# Side-chain replacements in an antibody Fv designed against a DUF721 protein

Target, a DUF721 domain-containing protein from Candidatus Curtissbacteria: MFTRIGSILKTTPGGRRNSGSFLALQVRQAAKGILDKILNDYPEDFAKKVKVKTFKGGVLTVVAPQLMSAELHMRSSGLKKDINKVLGNKLVNGIRFKSS

Starting Fv: VH: EVQLVQSGAELKKPGESLKISCKASGYTFTDYVMVWVRQMPGEGLEWMGSIYPGESTIRYSLSFEGRVTFSVDKSTTTAYLQWSSLKVSDSAIYYCARGENPLSDDPENEPWGQGTLVTVSS VL: DIVMTQSPSSLSASVGDRVTITCRASQSVGSSLNWYQQKPGKAPKVLIYAADDLASGIPSRFSGSGSGSHFTLTISSLQPEDFATYYCQELGSGSPYTFGQGTKVEIK

Backbone model:
Amino acid sequence: MFTRIGSILKTTPGGRRNSGSFLALQVRQAAKGILDKILNDYPEDFAKKVKVKTFKGGVLTVVAPQLMSAELHMRSSGLKKDINKVLGNKLVNGIRFKSS
Amino acid sequence: EVQLVQSGAELKKPGESLKISCKASGYTFTDYVMVWVRQMPGEGLEWMGSIYPGESTIRYSLSFEGRVTFSVDKSTTTAYLQWSSLKVSDSAIYYCARGENPLSDDPENEPWGQGTLVTVSS
Amino acid sequence: DIVMTQSPSSLSASVGDRVTITCRASQSVGSSLNWYQQKPGKAPKVLIYAADDLASGIPSRFSGSGSGSHFTLTISSLQPEDFATYYCQELGSGSPYTFGQGTKVEIK
Repeated sequence: MFTRIGSILKTTPGGRRNSGSFLALQVRQAAKGILDKILNDYPEDFAKKVKVKTFKGGVLTVVAPQLMSAELHMRSSGLKKDINKVLGNKLVNGIRFKSS
Repeated sequence: EVQLVQSGAELKKPGESLKISCKASGYTFTDYVMVWVRQMPGEGLEWMGSIYPGESTIRYSLSFEGRVTFSVDKSTTTAYLQWSSLKVSDSAIYYCARGENPLSDDPENEPWGQGTLVTVSS
Repeated sequence: DIVMTQSPSSLSASVGDRVTITCRASQSVGSSLNWYQQKPGKAPKVLIYAADDLASGIPSRFSGSGSGSHFTLTISSLQPEDFATYYCQELGSGSPYTFGQGTKVEIK
């Protein structure tokens, strides 16, 4: 089954013009998918506190408990790469971690 | 410029305590994780753990938990690695290294300290 | 814990040779794998972040590839200054961020 998101990412009409709110949703969904795979290795009470909040100006904002935030900090390059692979473009340039 | 400058070599006896330092400069100390790495003579690298000064968060490798203590002094931007009772098997070079910047668009060449040689012998 | 198996443990090569070093992880680490160079008597230096992102100031003859559990470091044309030991490091979830045991590269 061909997905609407995959089509939009590959064949956006009129060049590179995407709605800011639509692009941010695509990025946050991709980030949530990658984070969920990582979070399977952590206690559920920490995992459920991790939220993908916003994507603006190439920066993804993630809210997490202090211990989880420090862990994600250490692997931020790999995390960004995995998210961008799902998106098919280098859209996430930075991640801001905030404590929950 | 970003620098990590470690304290000098140590010659100790088994059972003695030791605290070695890693002085950071040229960046906002609380924005980055600091990592400790051990290298035993003629051997590879071992991740000992990390400390995040901004959140006061510490993670130890299981091999080092209970054997060492990490701490920081934010006012002097210095990280510390400490043993309460050294063993001969603690003889190694100990490195500090700065973790990557999650906000950076480009991969940086994150600095390492020059290493501190610790020799523990009877 | 994730077991990292790095191969070969040592090699000898001539200036200009293509050198390939591999790292295998016992569990998937996604793209979360770094490569380091260490020259004798010196601290390690990061070469590559996230499987294939060349660190600032590192010559373009160094490249990385792979994802999941199989990774390679390639030196496309070995230079005399590339005599060193190379390490991979996994930064997988719930892992102690294990280094490979190292590959010593000697120039003939």

The site centred on a helical stretch of the target, with Ala70, His73 and Met74 lying between acidic Glu71 and basic Lys80 and Lys81, beside a strand bearing Ile95 and Phe97. All structures and binding effects described here were computed, not measured. Binder residues are marked VH or VL and numbered sequentially along each chain; unmarked residues are the target's. Each round modified the baseline, the best design up to that point.

## Round 1: tryptophan in place of VL Leu91

VL Leu91, in CDR-L3, lay against Met74 and hydrogen-bonded to Arg75 through its backbone. Tryptophan was predicted to diminish binding sharply. No reliable complex emerged, perhaps because the indole was too bulky for the space beside Met74.

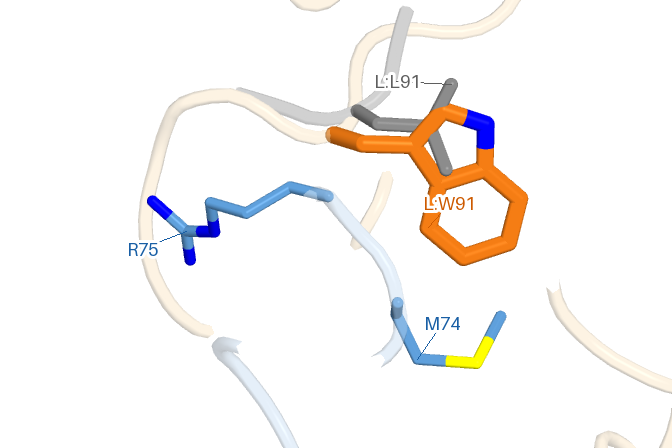
Tryptophan (orange) in place of VL Leu91 (gray), with target Met74 and Arg75 (blue). In every panel, a dashed line is a polar contact in that particular model; only those that persist from model to model count as bonds in the text.

## Round 2: threonine in place of VH Ser104, aspartate of VL Ser31, leucine of VL Ser93

The VH Ser104 backbone, in CDR-H3, bonded to Lys80. VL Ser31, in CDR-L1, touched Lys81 and hydrogen-bonded to Asp82 and Lys85, while VL Ser93 touched Ile38 and bonded to Asp41. The variant ranked far worse and could not be placed reliably. Aspartate may have repelled Asp82, although its effect was not isolated.

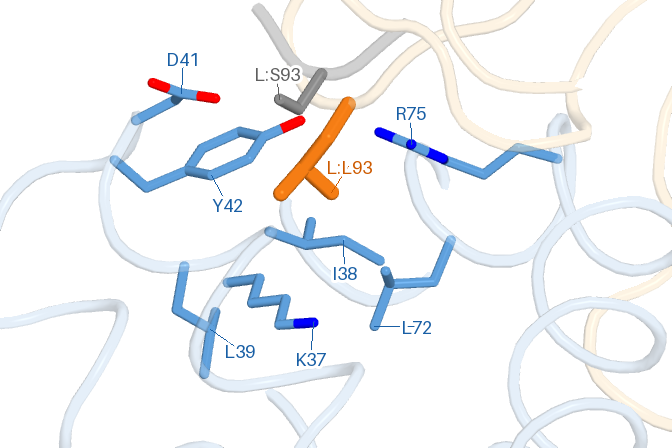
Leucine in place of VL Ser93, overlaid on the baseline pose near Ile38, Asp41 and Tyr42.

## Round 3: leucine in place of VH Tyr32, methionine of VH Val33, histidine of VH Pro102

In CDR-H1, VH Tyr32 grazed His73, and VH Val33 met His73 and Met74. VH Pro102, in CDR-H3, nestled against His73, Ser76 and Phe97, with backbone hydrogen bonds to Lys80 and Ile95.

Predicted affinity decreased. Leucine rested on His73, methionine also reached Ala70, and histidine bonded to His73. However, the backbone bonds disappeared and VL Ser93 left Ile38, losses that may have outweighed the gains.

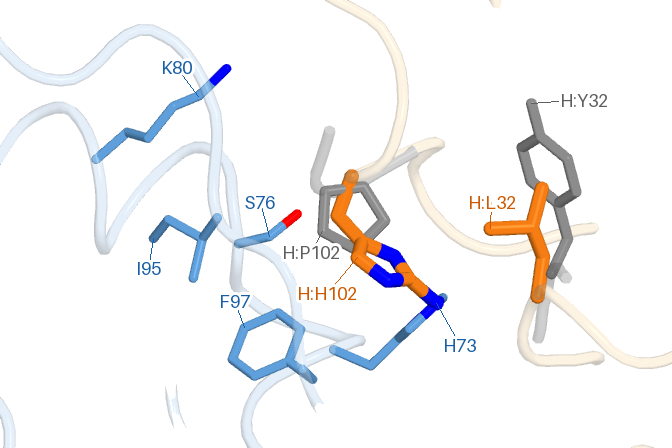
Histidine in place of VH Pro102 and leucine in place of VH Tyr32, near His73, Ser76 and Phe97.

## Round 4: tyrosine in place of both VH Val33 and VL Ser31, leucine of VL Ala50

VH Val33 contacted His73 and Met74, VL Ser31 bonded to Asp82 and Lys85, and VL Ala50, in CDR-L2, sat against Ser77 and Lys81. Together the replacements were predicted to destabilize the complex severely, leaving its geometry uncertain. Enlarging small, closely fitted residues plausibly caused crowding.

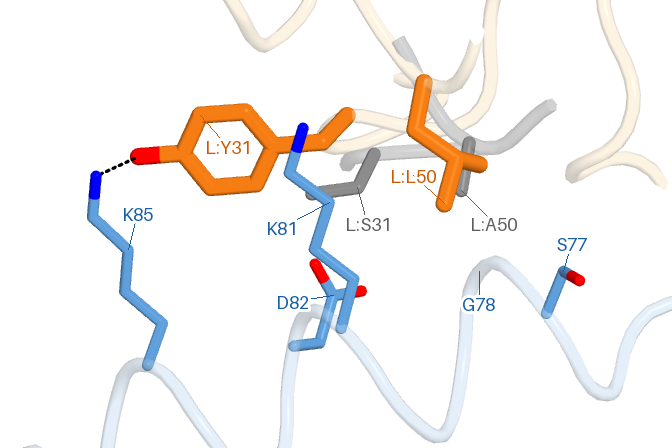
Tyrosine in place of VL Ser31 and leucine in place of VL Ala50, near Ser77, Lys81 and Asp82.

## Round 5: methionine in place of VL Ser32, aspartate of VL Ser93, histidine of VL Tyr97

VL Ser32 skimmed Arg75, Gly78 and Leu79. In CDR-L3, VL Ser93 engaged Ile38 and Asp41, and VL Tyr97 bonded to Glu71 and covered Met74. This combination ranked far worse, without a dependable pose. Repulsion from Asp41 or poorer cover of Met74 could have contributed.

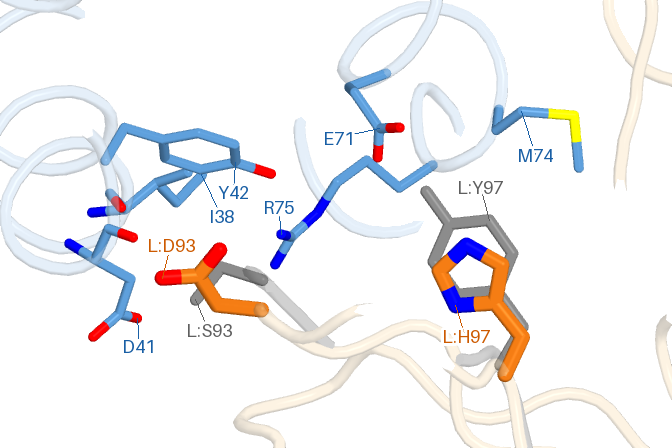
Aspartate in place of VL Ser93 and histidine in place of VL Tyr97, overlaid on the baseline pose near Asp41, Glu71 and Met74.

## Round 6: methionine in place of VH Pro102

This proline bridged His73 and Ser76 on the helix and Phe97 on the strand. With methionine, predicted affinity decreased steeply, and no trustworthy arrangement was found. A long, flexible side chain probably could not reproduce the ring's compact fit or its restraint on the backbone.

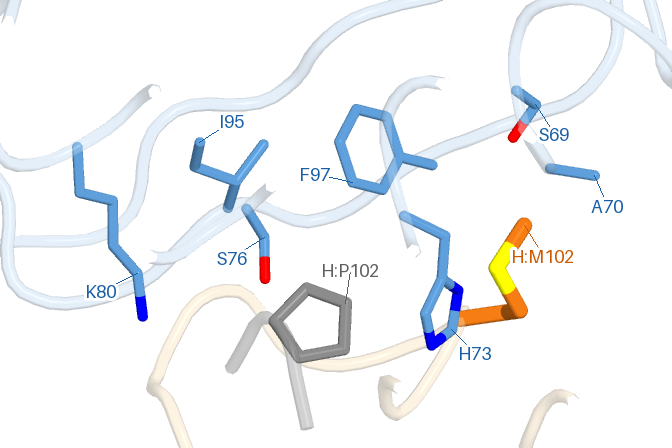
Methionine in place of VH Pro102, overlaid on the baseline pose near His73, Ser76 and Phe97.

## Round 7: proline in place of VH Asp105

VH Asp105, in CDR-H3, touched Asn93 and bonded to Lys90 through its backbone. Proline was predicted to boost binding and entered the baseline. It preserved those contacts, while VH Asp106 gained a salt bridge with Lys90 and the VL Gly94 backbone bonded to Glu71. The ring may have stiffened the loop in a shape that presented the neighbouring aspartate to Lys90.

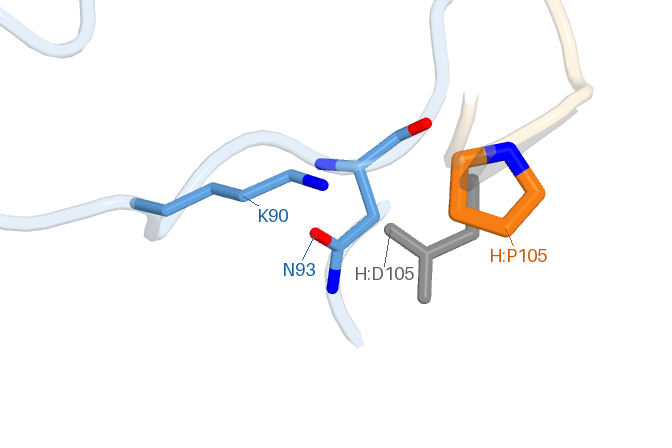
Proline in place of VH Asp105, with Lys90 and Asn93.

## Round 8: aspartate in place of VL Tyr49

The framework residue VL Tyr49 only brushed Ser77. Aspartate ranked far worse and gave no credible pose. So slight a contact did not explain the result; the tyrosine may have supported nearby binding loops.

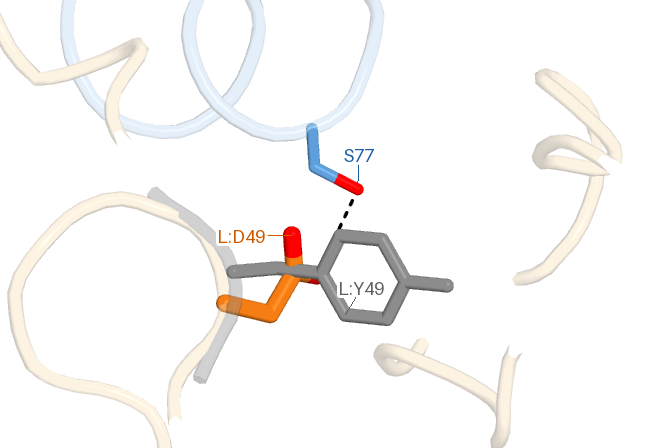
Aspartate in place of VL Tyr49, beside Ser77.

## Round 9: histidine in place of VL Asp52

VL Asp52, in CDR-L2, lay against Lys81 in a salt bridge. The replacement was predicted to diminish binding. Histidine still touched Lys81, but the bridge vanished, as did the bond from VL Gly94 to Glu71. Negative charge evidently suited this lysine better than contact alone.

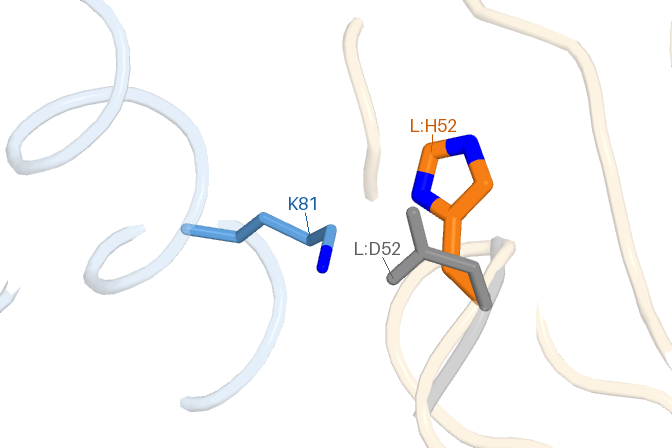
Histidine in place of VL Asp52, beside Lys81.

## Round 10: phenylalanine in place of VH Ile58, valine of VH Leu103, alanine of VL Gly94

VH Ile58, in CDR-H2, scarcely reached Leu67; VH Leu103 lay along Ile95 and Arg96; and the VL Gly94 backbone bonded to Glu71. A large decrease in predicted affinity followed.

Phenylalanine made no lasting contact, valine met Val59 and Arg96, and alanine touched Tyr42. Although VL Ser93 gained a backbone bond to Arg75, VH Pro102 lost Ser76 and Lys80, and VH Pro105 lost Lys90. This suggested that CDR-H3 had shifted, though no single replacement could be blamed.

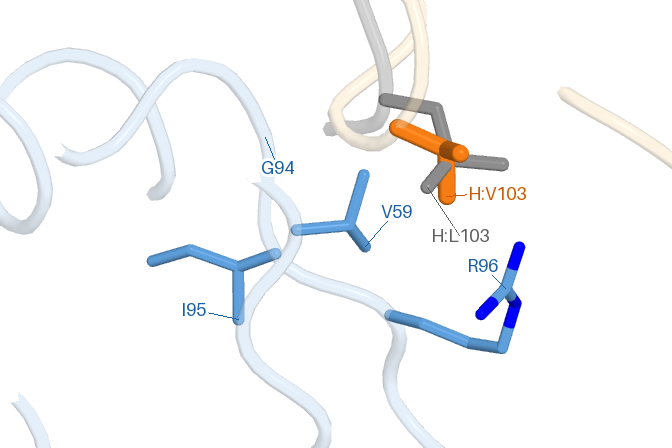
Valine in place of VH Leu103, near Val59, Ile95 and Arg96.

## Round 11: asparagine in place of VH Pro102

In this baseline, VH Pro102 fitted against His73, Ser76, Ile95 and Phe97, with backbone bonds to Lys80 and Ile95. Asparagine was predicted to destabilize the complex greatly. It added hydrogen bonds to His73 and Ser76 but gave up the Lys80 bond and the packing against Ile95. New polar contacts apparently could not compensate for proline's shape.

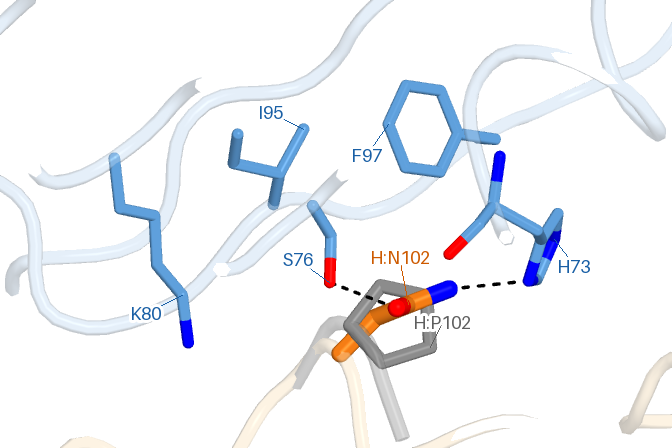
Asparagine in place of VH Pro102, with His73, Ser76, Lys80 and Ile95.

## Round 12: glutamine in place of VH Pro102

The same proline, lodged between His73 and Phe97, became glutamine. The design ranked far worse, and its binding mode was unresolved. As with histidine, methionine and asparagine, loss of the rigid, compact ring was the likely cause.

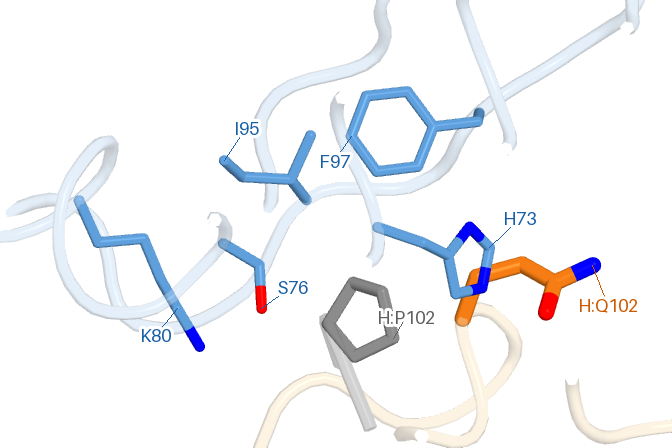
Glutamine in place of VH Pro102, overlaid on the baseline pose near His73, Ile95 and Phe97.

## Round 13: alanine in place of both VH Ser104 and VL Gly92, aspartate of VH Pro105

Backbone bonds linked VH Ser104 to Lys80, VL Gly92 to Arg75, and VH Pro105 to Lys90; the proline also touched Asn93. Predicted affinity decreased.

The alanines kept their backbone bonds, and aspartate formed a salt bridge with Lys90 while still touching Asn93. Elsewhere, VH Glu55 bonded to Gln66 and VL Leu91 leaned on Arg75, but VL Ser93 lost Asp41. Undoing the favourable proline of round 7 was a plausible cause.

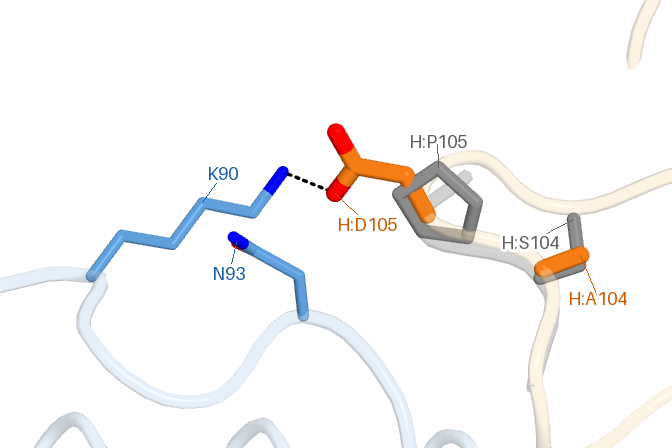
Aspartate in place of VH Pro105 and alanine in place of VH Ser104, with Lys90 and Asn93.

## Round 14: tyrosine in place of VH Glu55, alanine of VH Ser104, proline of VL Gly94

VH Glu55, in CDR-H2, hydrogen-bonded to Ser99, while the backbones of VH Ser104 and VL Gly94 bonded to Lys80 and Glu71, respectively. The set was predicted to stabilize the complex and was carried forward.

Tyrosine lay against Gln66 and Ser99, alanine retained the Lys80 bond, and proline met Asp41 and Tyr42. VL Ser95 took up hydrogen bonding to Glu71, and VL Ser93 switched from Asp41 to Arg75. Added packing at the site's edges and a stiffer CDR-L3 may both have helped, but their contributions were not separated.

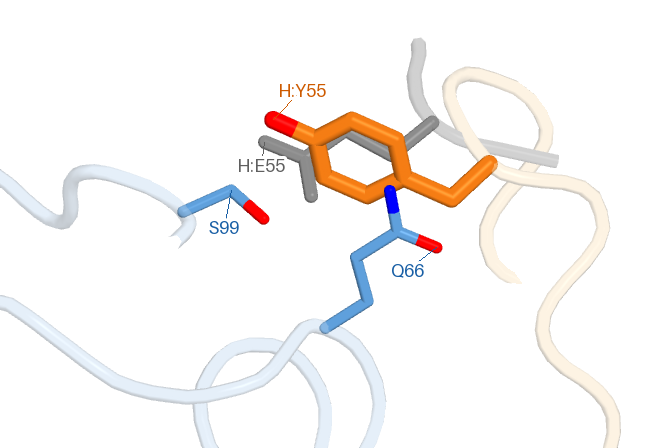
Tyrosine in place of VH Glu55, with Gln66 and Ser99.

## Round 15: phenylalanine in place of VH Gly99, arginine of VL Gly30, tyrosine of VL Leu91

VH Gly99, in CDR-H3, lightly touched Met74, as VL Gly30, in CDR-L1, did Asp82. VL Leu91 engaged Met74 and Arg75. These replacements were predicted to diminish binding greatly.

Phenylalanine still only grazed Met74, and arginine reached Asp82 but approached the similarly charged Arg75. Tyrosine abandoned Met74, resting on Arg75 and bonding to Ser77. VH Val35, VH Tyr55 and VH Thr57 lost Met74, Ser99 and Leu67, respectively. Crowding and repulsion may have displaced the Fv.

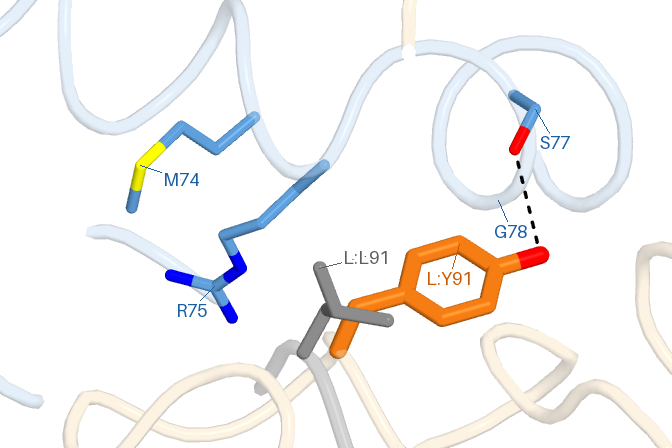
Tyrosine in place of VL Leu91, near Met74, Arg75 and Ser77.

## The resulting design and the target's preferences

The round 14 design was best overall and ranked far better than the start. It carried VH Tyr55, VH Ala104, VH Pro105 and VL Pro94, and its interface was modelled with confidence.

Final Fv: VH: EVQLVQSGAELKKPGESLKISCKASGYTFTDYVMVWVRQMPGEGLEWMGSIYPGYSTIRYSLSFEGRVTFSVDKSTTTAYLQWSSLKVSDSAIYYCARGENPLAPDPENEPWGQGTLVTVSS VL: DIVMTQSPSSLSASVGDRVTITCRASQSVGSSLNWYQQKPGKAPKVLIYAADDLASGIPSRFSGSGSGSHFTLTISSLQPEDFATYYCQELGSPSPYTFGQGTKVEIK

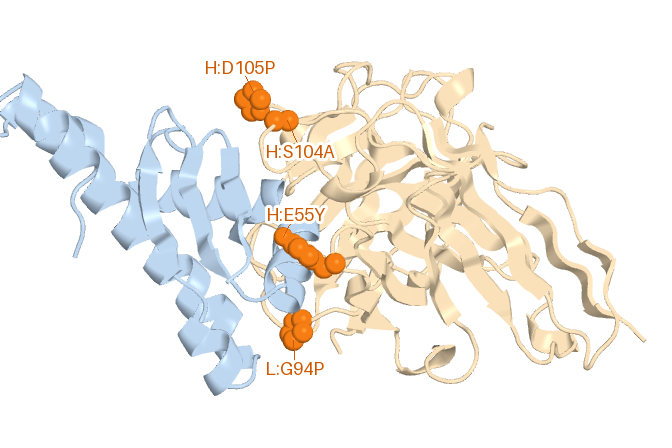
The final complex, with the target pale blue, the binder pale orange and the replaced side chains as orange spheres.

The predictions favoured a CDR-H3 with proline at VH 102 against His73, Ile95 and Phe97, leucine at VH 103 along the strand, and proline at VH 105 beside an aspartate paired with Lys90. Around Met74 they favoured the hydrophobic cover of VH Val33, VH Val35, VL Leu91 and VL Tyr97. Charged partners were complementary, with VL Asp52 and VL Asp53 facing Lys81 and VH Arg59 facing Glu71, while small, polar VL Ser31 served Asp82 and Lys85. At the edges, tyrosine at VH 55 and proline at VL 94 were favoured as part of a set.

The predictions argued against replacing VH Pro102, putting large aromatics at VL 91, removing the charge at VL 52, or exchanging framework VL Tyr49 for an acid. Less directly, they also disfavoured bulk at tight positions and like charges near Asp41, Asp82 or Arg75.